Designing an antibody Fv against a peptidase inhibitor family I36 protein

The target is a peptidase inhibitor family I36 protein from the Bacillus cereus group: MFYYEGINDYNNFIMRYGVNTFHEHSNGQGSYFTMSSGDSTNYVGDVWNDRVSSVTIAPRTLIILFSDRNFYGETHRVVNYGNSSKFYTLPRDWSDRTTSIETYNLA

The starting binder, with VH and VL each numbered sequentially: VH: QVQLVQSGAEVKKPGASVKVSCKAFGYTFTEWFLHWVRQAPGQGLEWVGWIDPDLGITNYAQKFQGRVTMTRDTSISTAYMELSRLRSDDTAVYYCARADQTDEALAIWGQGTMVTVSS VL: DIQMTQSPSSVSASVGDRVTIACRASESIRRKLNWYQQRPGKAPQLLIYAADDLQSGVPSRFSGSGSGTDFTLTINSLQPEDFATYYCQQTRILLLTFGGGTKLEIK

Backbone model:
Amino acid sequence: MFYYEGINDYNNFIMRYGVNTFHEHSNGQGSYFTMSSGDSTNYVGDVWNDRVSSVTIAPRTLIILFSDRNFYGETHRVVNYGNSSKFYTLPRDWSDRTTSIETYNLA
Amino acid sequence: QVQLVQSGAEVKKPGASVKVSCKAFGYTFTEWFLHWVRQAPGQGLEWVGWIDPDLGITNYAQKFQGRVTMTRDTSISTAYMELSRLRSDDTAVYYCARADQTDEALAIWGQGTMVTVSS
Amino acid sequence: DIQMTQSPSSVSASVGDRVTIACRASESIRRKLNWYQQRPGKAPQLLIYAADDLQSGVPSRFSGSGSGTDFTLTINSLQPEDFATYYCQQTRILLLTFGGGTKLEIK
């Protein structure tokens, strides 16, 4: 039986397989797609290729962004070690470059 | 060429500590997690933990919590695993390993460091 | 933790045989399942990642299948160099866990 003793414990339970949001604009606006922590995609698709500008990172999640398909090319790591989602604007040299993505649940 | 080179074999008495090193070559040391995996003689693989070499943040298997410390020195691209209060059942080959590509699949392994704990 | 159960623990087979090794996760790991080969006295070597993708240099007689909780490694037409121990391993959560291993012995 899973037991909650407050908002922090509830957030920890929900965050085990949290949802990461990949945004079109650097301010978190515009279109978006999502990936659960631990999921990967070898190609974000023609619509989303080279369009990701910011990310809302689920708790306890590592995200690796790749500049080419199938996890090739240059990489950019984004990590959230905390217990709540974090918004992250990609640096200028990584905005609009993402083609494939790995995510990992840090437990 | 990507390579992990570990320190040499150790013989220790129960109650002592051991510190194994793992030096990385051929890649940017801080870009990937480094994992430690051990294998007792005749037994299976057992994950010990990982370290993020960029920030020094670690996560350990529950079994080792309180006895293992993983550190790194980024200036020499070297990771360390220290195991304290050694017991005879800590006798094992200790490996460091890193993913080469996707899914944190451990494609790159050090040669292993035999640690023997005996009275 | 996600527990990984391998079966059988050992198998005897002859050169040319087809061998199948099973791995079961205690909860869904989607396709986050890797297979390793370990020859006596050597470090493990990655065979398959993402359930069914062959690592570079791995012969095509090796194949993986499955998703969710049930996974299979198959060796078609066993060769003398394939007598080794095989391990599955999950990466859905970066508290990595290995299966107990399957020792493949010459009959």

All structures and outcomes here are computed rather than measured, so real binding may differ.

Problem: VL Leu94 in CDR-L3 rests against target Tyr104 and Leu106 and shares a backbone hydrogen bond with target Asn105. What does Leu94Trp do?

Solution: Predicted binding is much weaker, and leucine stays. The mutant cannot be placed reliably on the target, but tryptophan may simply be too large for this spot.

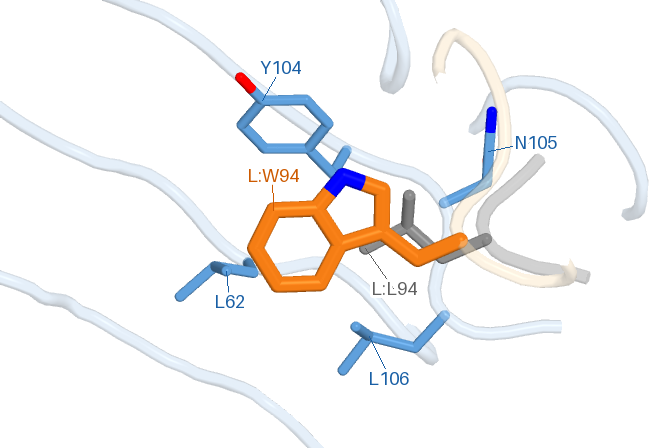
VL Leu94Trp near target Tyr104, Asn105 and Leu106, with the old side chain gray, the new one orange and target residues blue. Dashes in these pictures mark polar contacts in a single prediction; the text goes by what most predictions agree on, which may be fewer bonds.

Problem: VH Asp103 in CDR-H3 hydrogen-bonds through its backbone to target Glu102 and Tyr104, with its negative charge close to that glutamate's. How does Asp103Gly fare?

Solution: The swap is expected to hurt badly and is dropped. No dependable bound structure emerges to explain why. In this version of the loop, added flexibility may cost more than removing the repulsion gains.

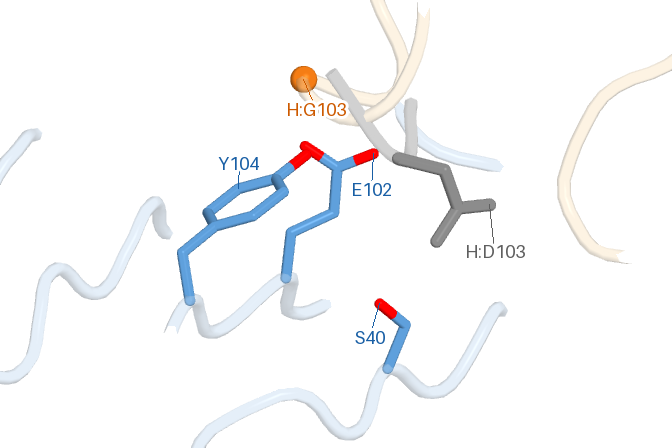
VH Asp103Gly overlaid on the earlier pose, with target Glu102 and Tyr104.

Problem: VH Asn59 in CDR-H2 hydrogen-bonds to the backbone of target Leu106. What follows from Asn59Ile?

Solution: The mutant's predicted binding is far weaker, so the starting design stands. Its placement is uncertain, but an isoleucine side chain cannot make that hydrogen bond, a plausible cause.

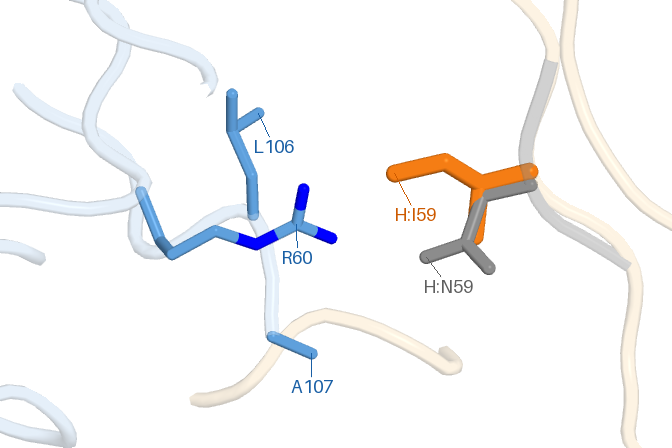
VH Asn59Ile overlaid on the earlier pose, with target Leu106 and Ala107.

Problem: VL Arg92 in CDR-L3 lies against target Tyr17 and forms a salt bridge with target Asp39. Does Arg92Trp help or hurt?

Solution: It is expected to help, and this becomes the best design so far. The tryptophan covers target Gly38, and its backbone hydrogen-bonds to target Asn105. A loop glycine leaves room for a flat ring to approach, which may outweigh the lost salt bridge.

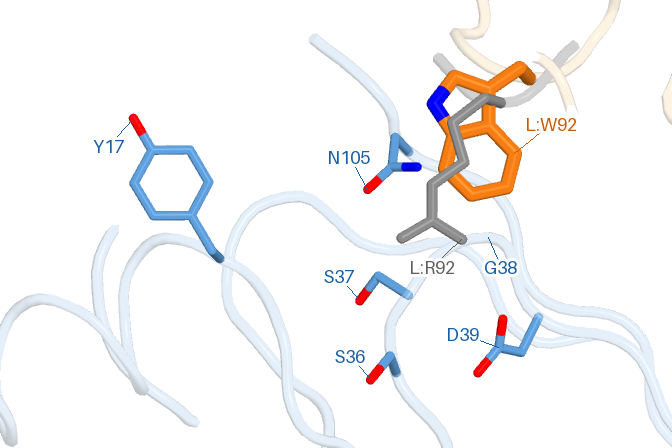
VL Arg92Trp with target Tyr17, Gly38, Asp39 and Asn105.

Problem: VH Asp103 still sits near target Glu102 and hydrogen-bonds to target Tyr104. VH Glu104 touches that tyrosine, bonds to it through the backbone and forms a salt bridge with target Arg77. What about VH Asp103Tyr/Glu104Gln?

Solution: Predicted binding is stronger, and both swaps carry forward. VH Tyr103 meets target Phe71 and makes a backbone hydrogen bond to target Tyr104, against which VH Gln104 rests. Target Arg77 now pairs with VH Asp52. Less negative charge near target Glu102 and new aromatic contact could both contribute, though neither swap can be credited alone.

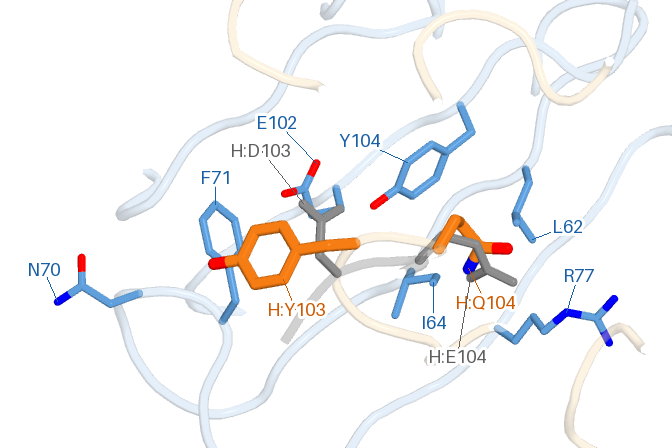
VH Asp103Tyr/Glu104Gln with target Phe71, Arg77, Glu102 and Tyr104.

Problem: VH Thr102 touches target Phe66 and Phe71, VH Tyr103 touches the latter, and both make backbone hydrogen bonds to target Tyr104. What happens with Thr102Ser/Tyr103Gly?

Solution: The pair strengthens predicted binding and is kept. VH Ser102 only grazes the target, while the backbone of VH Gly103 bonds to target Glu102 and Tyr104. The backbones of VH Thr30 and Glu31 gain hydrogen bonds to target Arg77. Smaller residues may let the loop settle against the target's strand. Glycine fared poorly here in the starting design, so its effect probably depends on its surroundings.

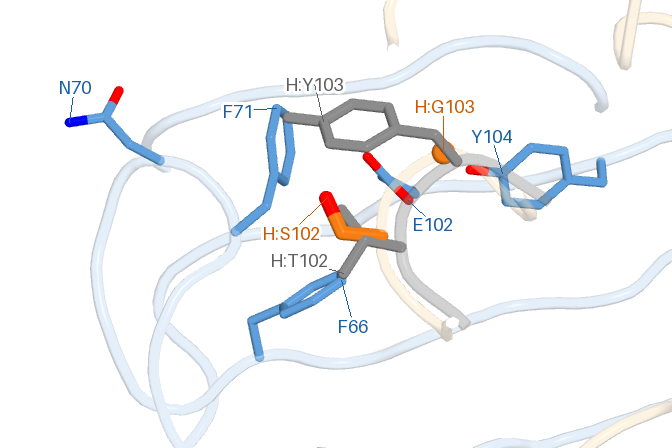
VH Thr102Ser/Tyr103Gly with target Phe66, Phe71, Glu102 and Tyr104.

Problem: VL Leu94 retains its contacts with target Tyr104, Asn105 and Leu106. How does Leu94Asn compare with the best design so far?

Solution: Predicted binding is much weaker, and the swap is discarded. The model finds no convincing placement. Asparagine is close to leucine in size but polar, suggesting that this patch needs a hydrophobic partner.

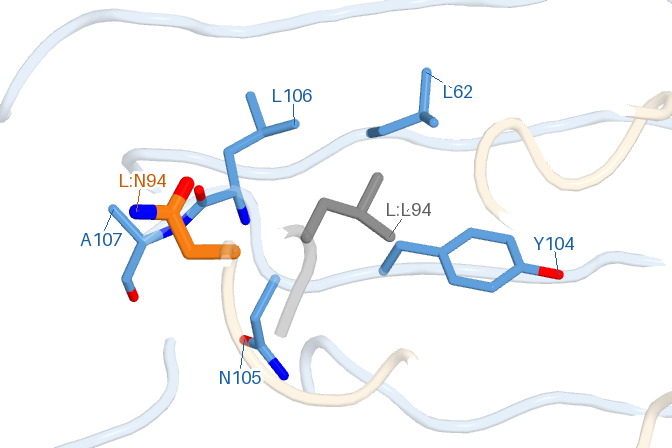
VL Leu94Asn overlaid on the earlier pose, with target Tyr104, Asn105 and Leu106.

Problem: VH Phe33 in CDR-H1 presses against target Tyr81 and Leu106. What is the effect of Phe33Gly?

Solution: A large loss of binding is predicted, so phenylalanine remains. The mutant's position on the target is unclear, but removing the ring probably leaves a gap beside these hydrophobic side chains.

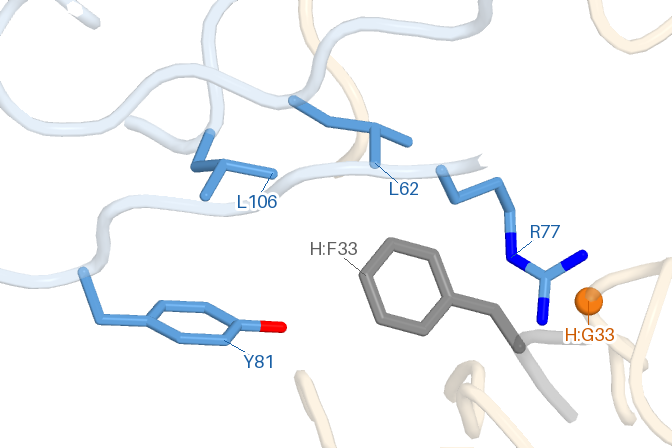
VH Phe33Gly with target Leu62, Tyr81 and Leu106.

Problem: VL Leu95 in CDR-L3 only brushes target Leu106 and Ala107. What does Leu95Ile change?

Solution: Predicted binding is weaker, and leucine is retained. Isoleucine brushes the same residues, so the contacts do not explain the difference.

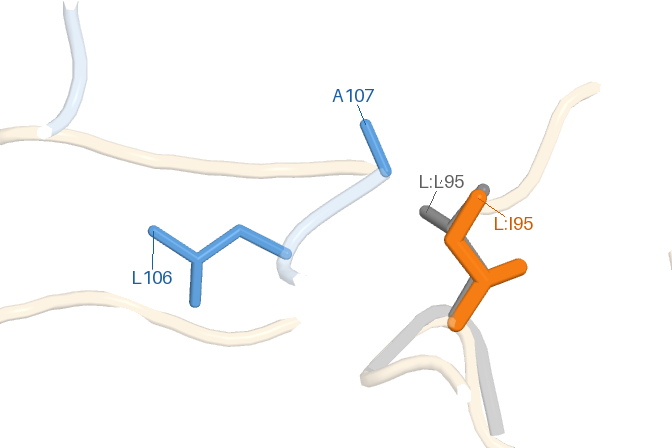
VL Leu95Ile with target Leu106 and Ala107.

Problem: Given that same light contact with target Leu106 and Ala107, how does VL Leu95Phe do?

Solution: It is also expected to hurt and is left out. The ring finds no lasting contact, and VH Glu31 loses its backbone bond to target Arg77. Leucine may support the loop's shape better than either replacement.

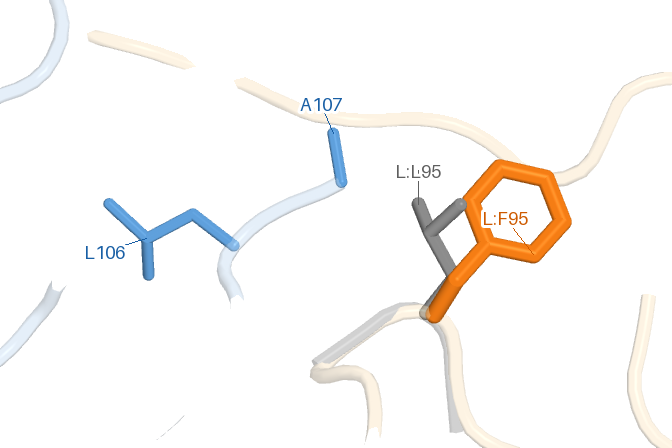
VL Leu95Phe with target Leu106 and Ala107.

Problem: VH Asp100 in CDR-H3 has no consistent contact with the target. What comes of Asp100Gly?

Solution: Predicted binding is stronger, making this the best design so far. Glycine makes no lasting contact either, but neighboring VH Gln101 leaves target Ile64 and Thr75 to lie against target Phe66 and hydrogen-bond to the backbones of target Phe71 and Gly73. The benefit is probably indirect, with glycine allowing the loop to reposition its neighbor.

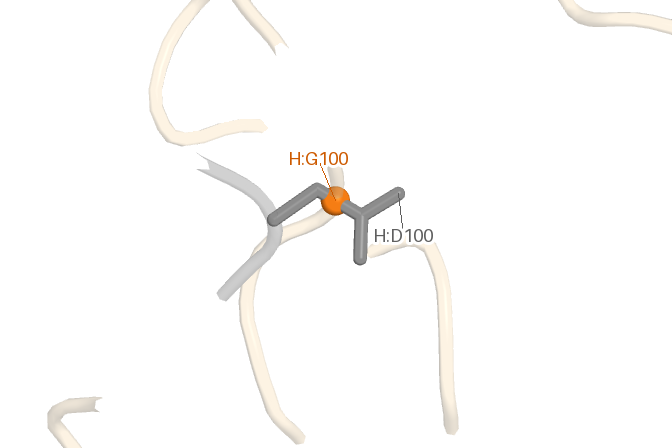
VH Asp100Gly, with no target residue near enough to be drawn.

Problem: VH Asp52 in CDR-H2 forms a salt bridge with target Arg77, and both touches and hydrogen-bonds to target Tyr81. How does Asp52Val fare?

Solution: The swap weakens predicted binding and is not kept. Valine still touches target Tyr81, but the polar bonds disappear, as does the bond from VH Thr30 to target Arg77. Nonpolar contact alone seems unable to replace the charge pairing.

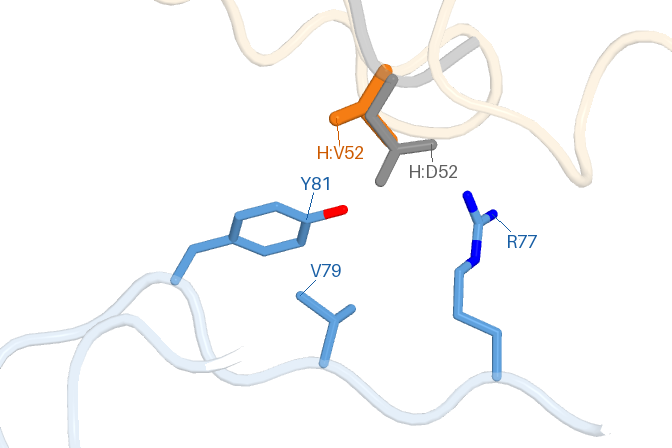
VH Asp52Val with target Arg77, Val79 and Tyr81.

Problem: VH Gln101 in CDR-H3 lies against target Phe66 and bonds to the backbones of target Phe71 and Gly73. Does Gln101Ile help or hurt?

Solution: It is expected to hurt, so glutamine stays. Isoleucine preserves the contact with target Phe66 but loses the hydrogen bonds, which suggests that this target loop favors a polar tip.

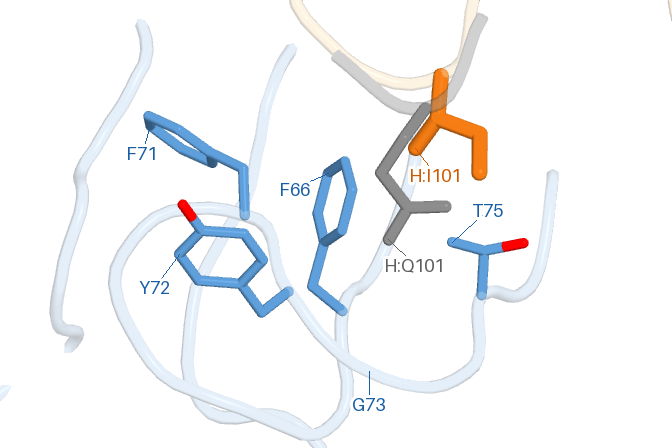
VH Gln101Ile with target Phe66, Phe71 and Gly73.

Problem: VH Asp52 engages target Arg77 and Tyr81, while VL Leu94 meets target Tyr104, Asn105 and Leu106. What results from VH Asp52Ala/VL Leu94Thr?

Solution: Predicted binding is far weaker, and neither swap is adopted. Alanine touches target Tyr81 but loses aspartate's polar bonds. Threonine keeps the contacts with target Asn105 and Leu106 and adds a hydrogen bond to the backbone of target Ala107, yet no longer rests on target Tyr104. Both losses may matter, and their shares cannot be separated.

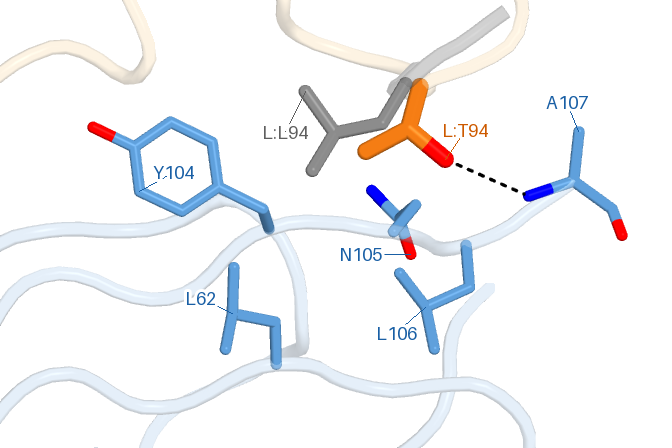
VL Leu94Thr with target Tyr104, Asn105, Leu106 and Ala107.

Problem: VH Glu31 in CDR-H1 makes only glancing contact with target Arg77. What does Glu31Asp do?

Solution: Predicted binding is essentially unchanged, and glutamate is kept. Aspartate makes a backbone hydrogen bond to target Arg77. With the charge preserved, side-chain length seems to matter little here.

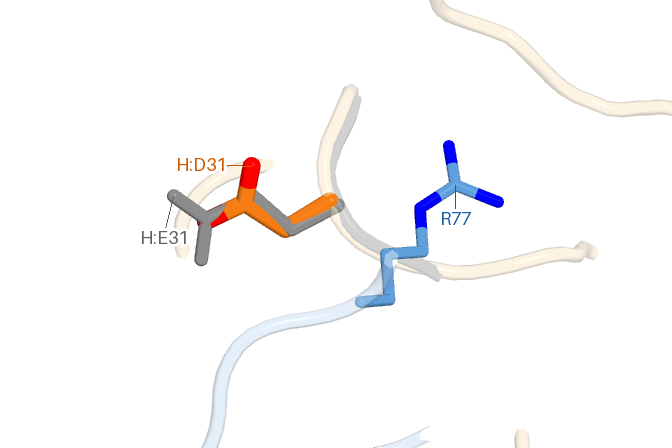
VH Glu31Asp with target Arg77.

The best design overall carries VH Asp100Gly/Thr102Ser/Asp103Gly/Glu104Gln and VL Arg92Trp. Its interface is modelled with confidence, and its predicted binding is far stronger than the starting design's.

Its sequence: VH: QVQLVQSGAEVKKPGASVKVSCKAFGYTFTEWFLHWVRQAPGQGLEWVGWIDPDLGITNYAQKFQGRVTMTRDTSISTAYMELSRLRSDDTAVYYCARAGQSGQALAIWGQGTMVTVSS VL: DIQMTQSPSSVSASVGDRVTIACRASESIRRKLNWYQQRPGKAPQLLIYAADDLQSGVPSRFSGSGSGTDFTLTINSLQPEDFATYYCQQTWILLLTFGGGTKLEIK

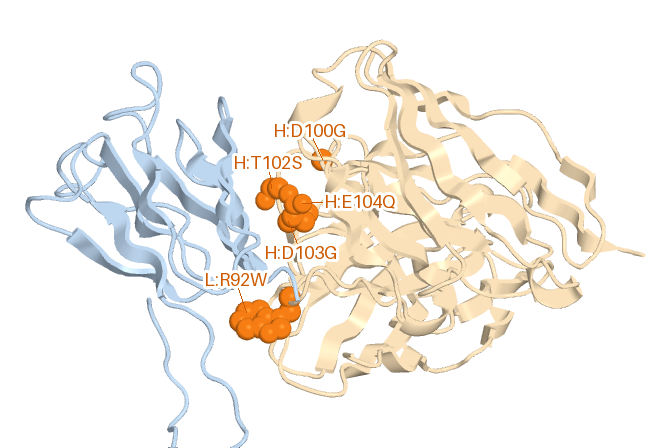
The whole final complex, with the target pale blue, the binder pale orange and side chains that differ from the start as orange spheres.

The predictions favor hydrophobic cover for target Tyr81, Tyr104 and Leu106, notably from VH Phe33 and VL Leu94, along with tryptophan at VL 92 over target Tyr17 and Gly38. Around these they favor specific polar partners: aspartate at VH 52 for target Arg77 and Tyr81, and the amides of VH Asn59 and Gln101 for the target's backbone.

In CDR-H3, they favor small, uncharged residues at VH 100, 102 and 103 with glutamine at VH 104, which lets the loop hydrogen-bond to target Glu102 and Tyr104. That pattern is best taken as a set, since glycine at VH 103 alone is expected to hurt the starting design badly. They argue against a bulky or polar residue at VL 94, removing the ring at VH 33, nonpolar replacements at VH 52, 59 or 101, and isoleucine or phenylalanine in place of VL Leu95, however light its contact appears.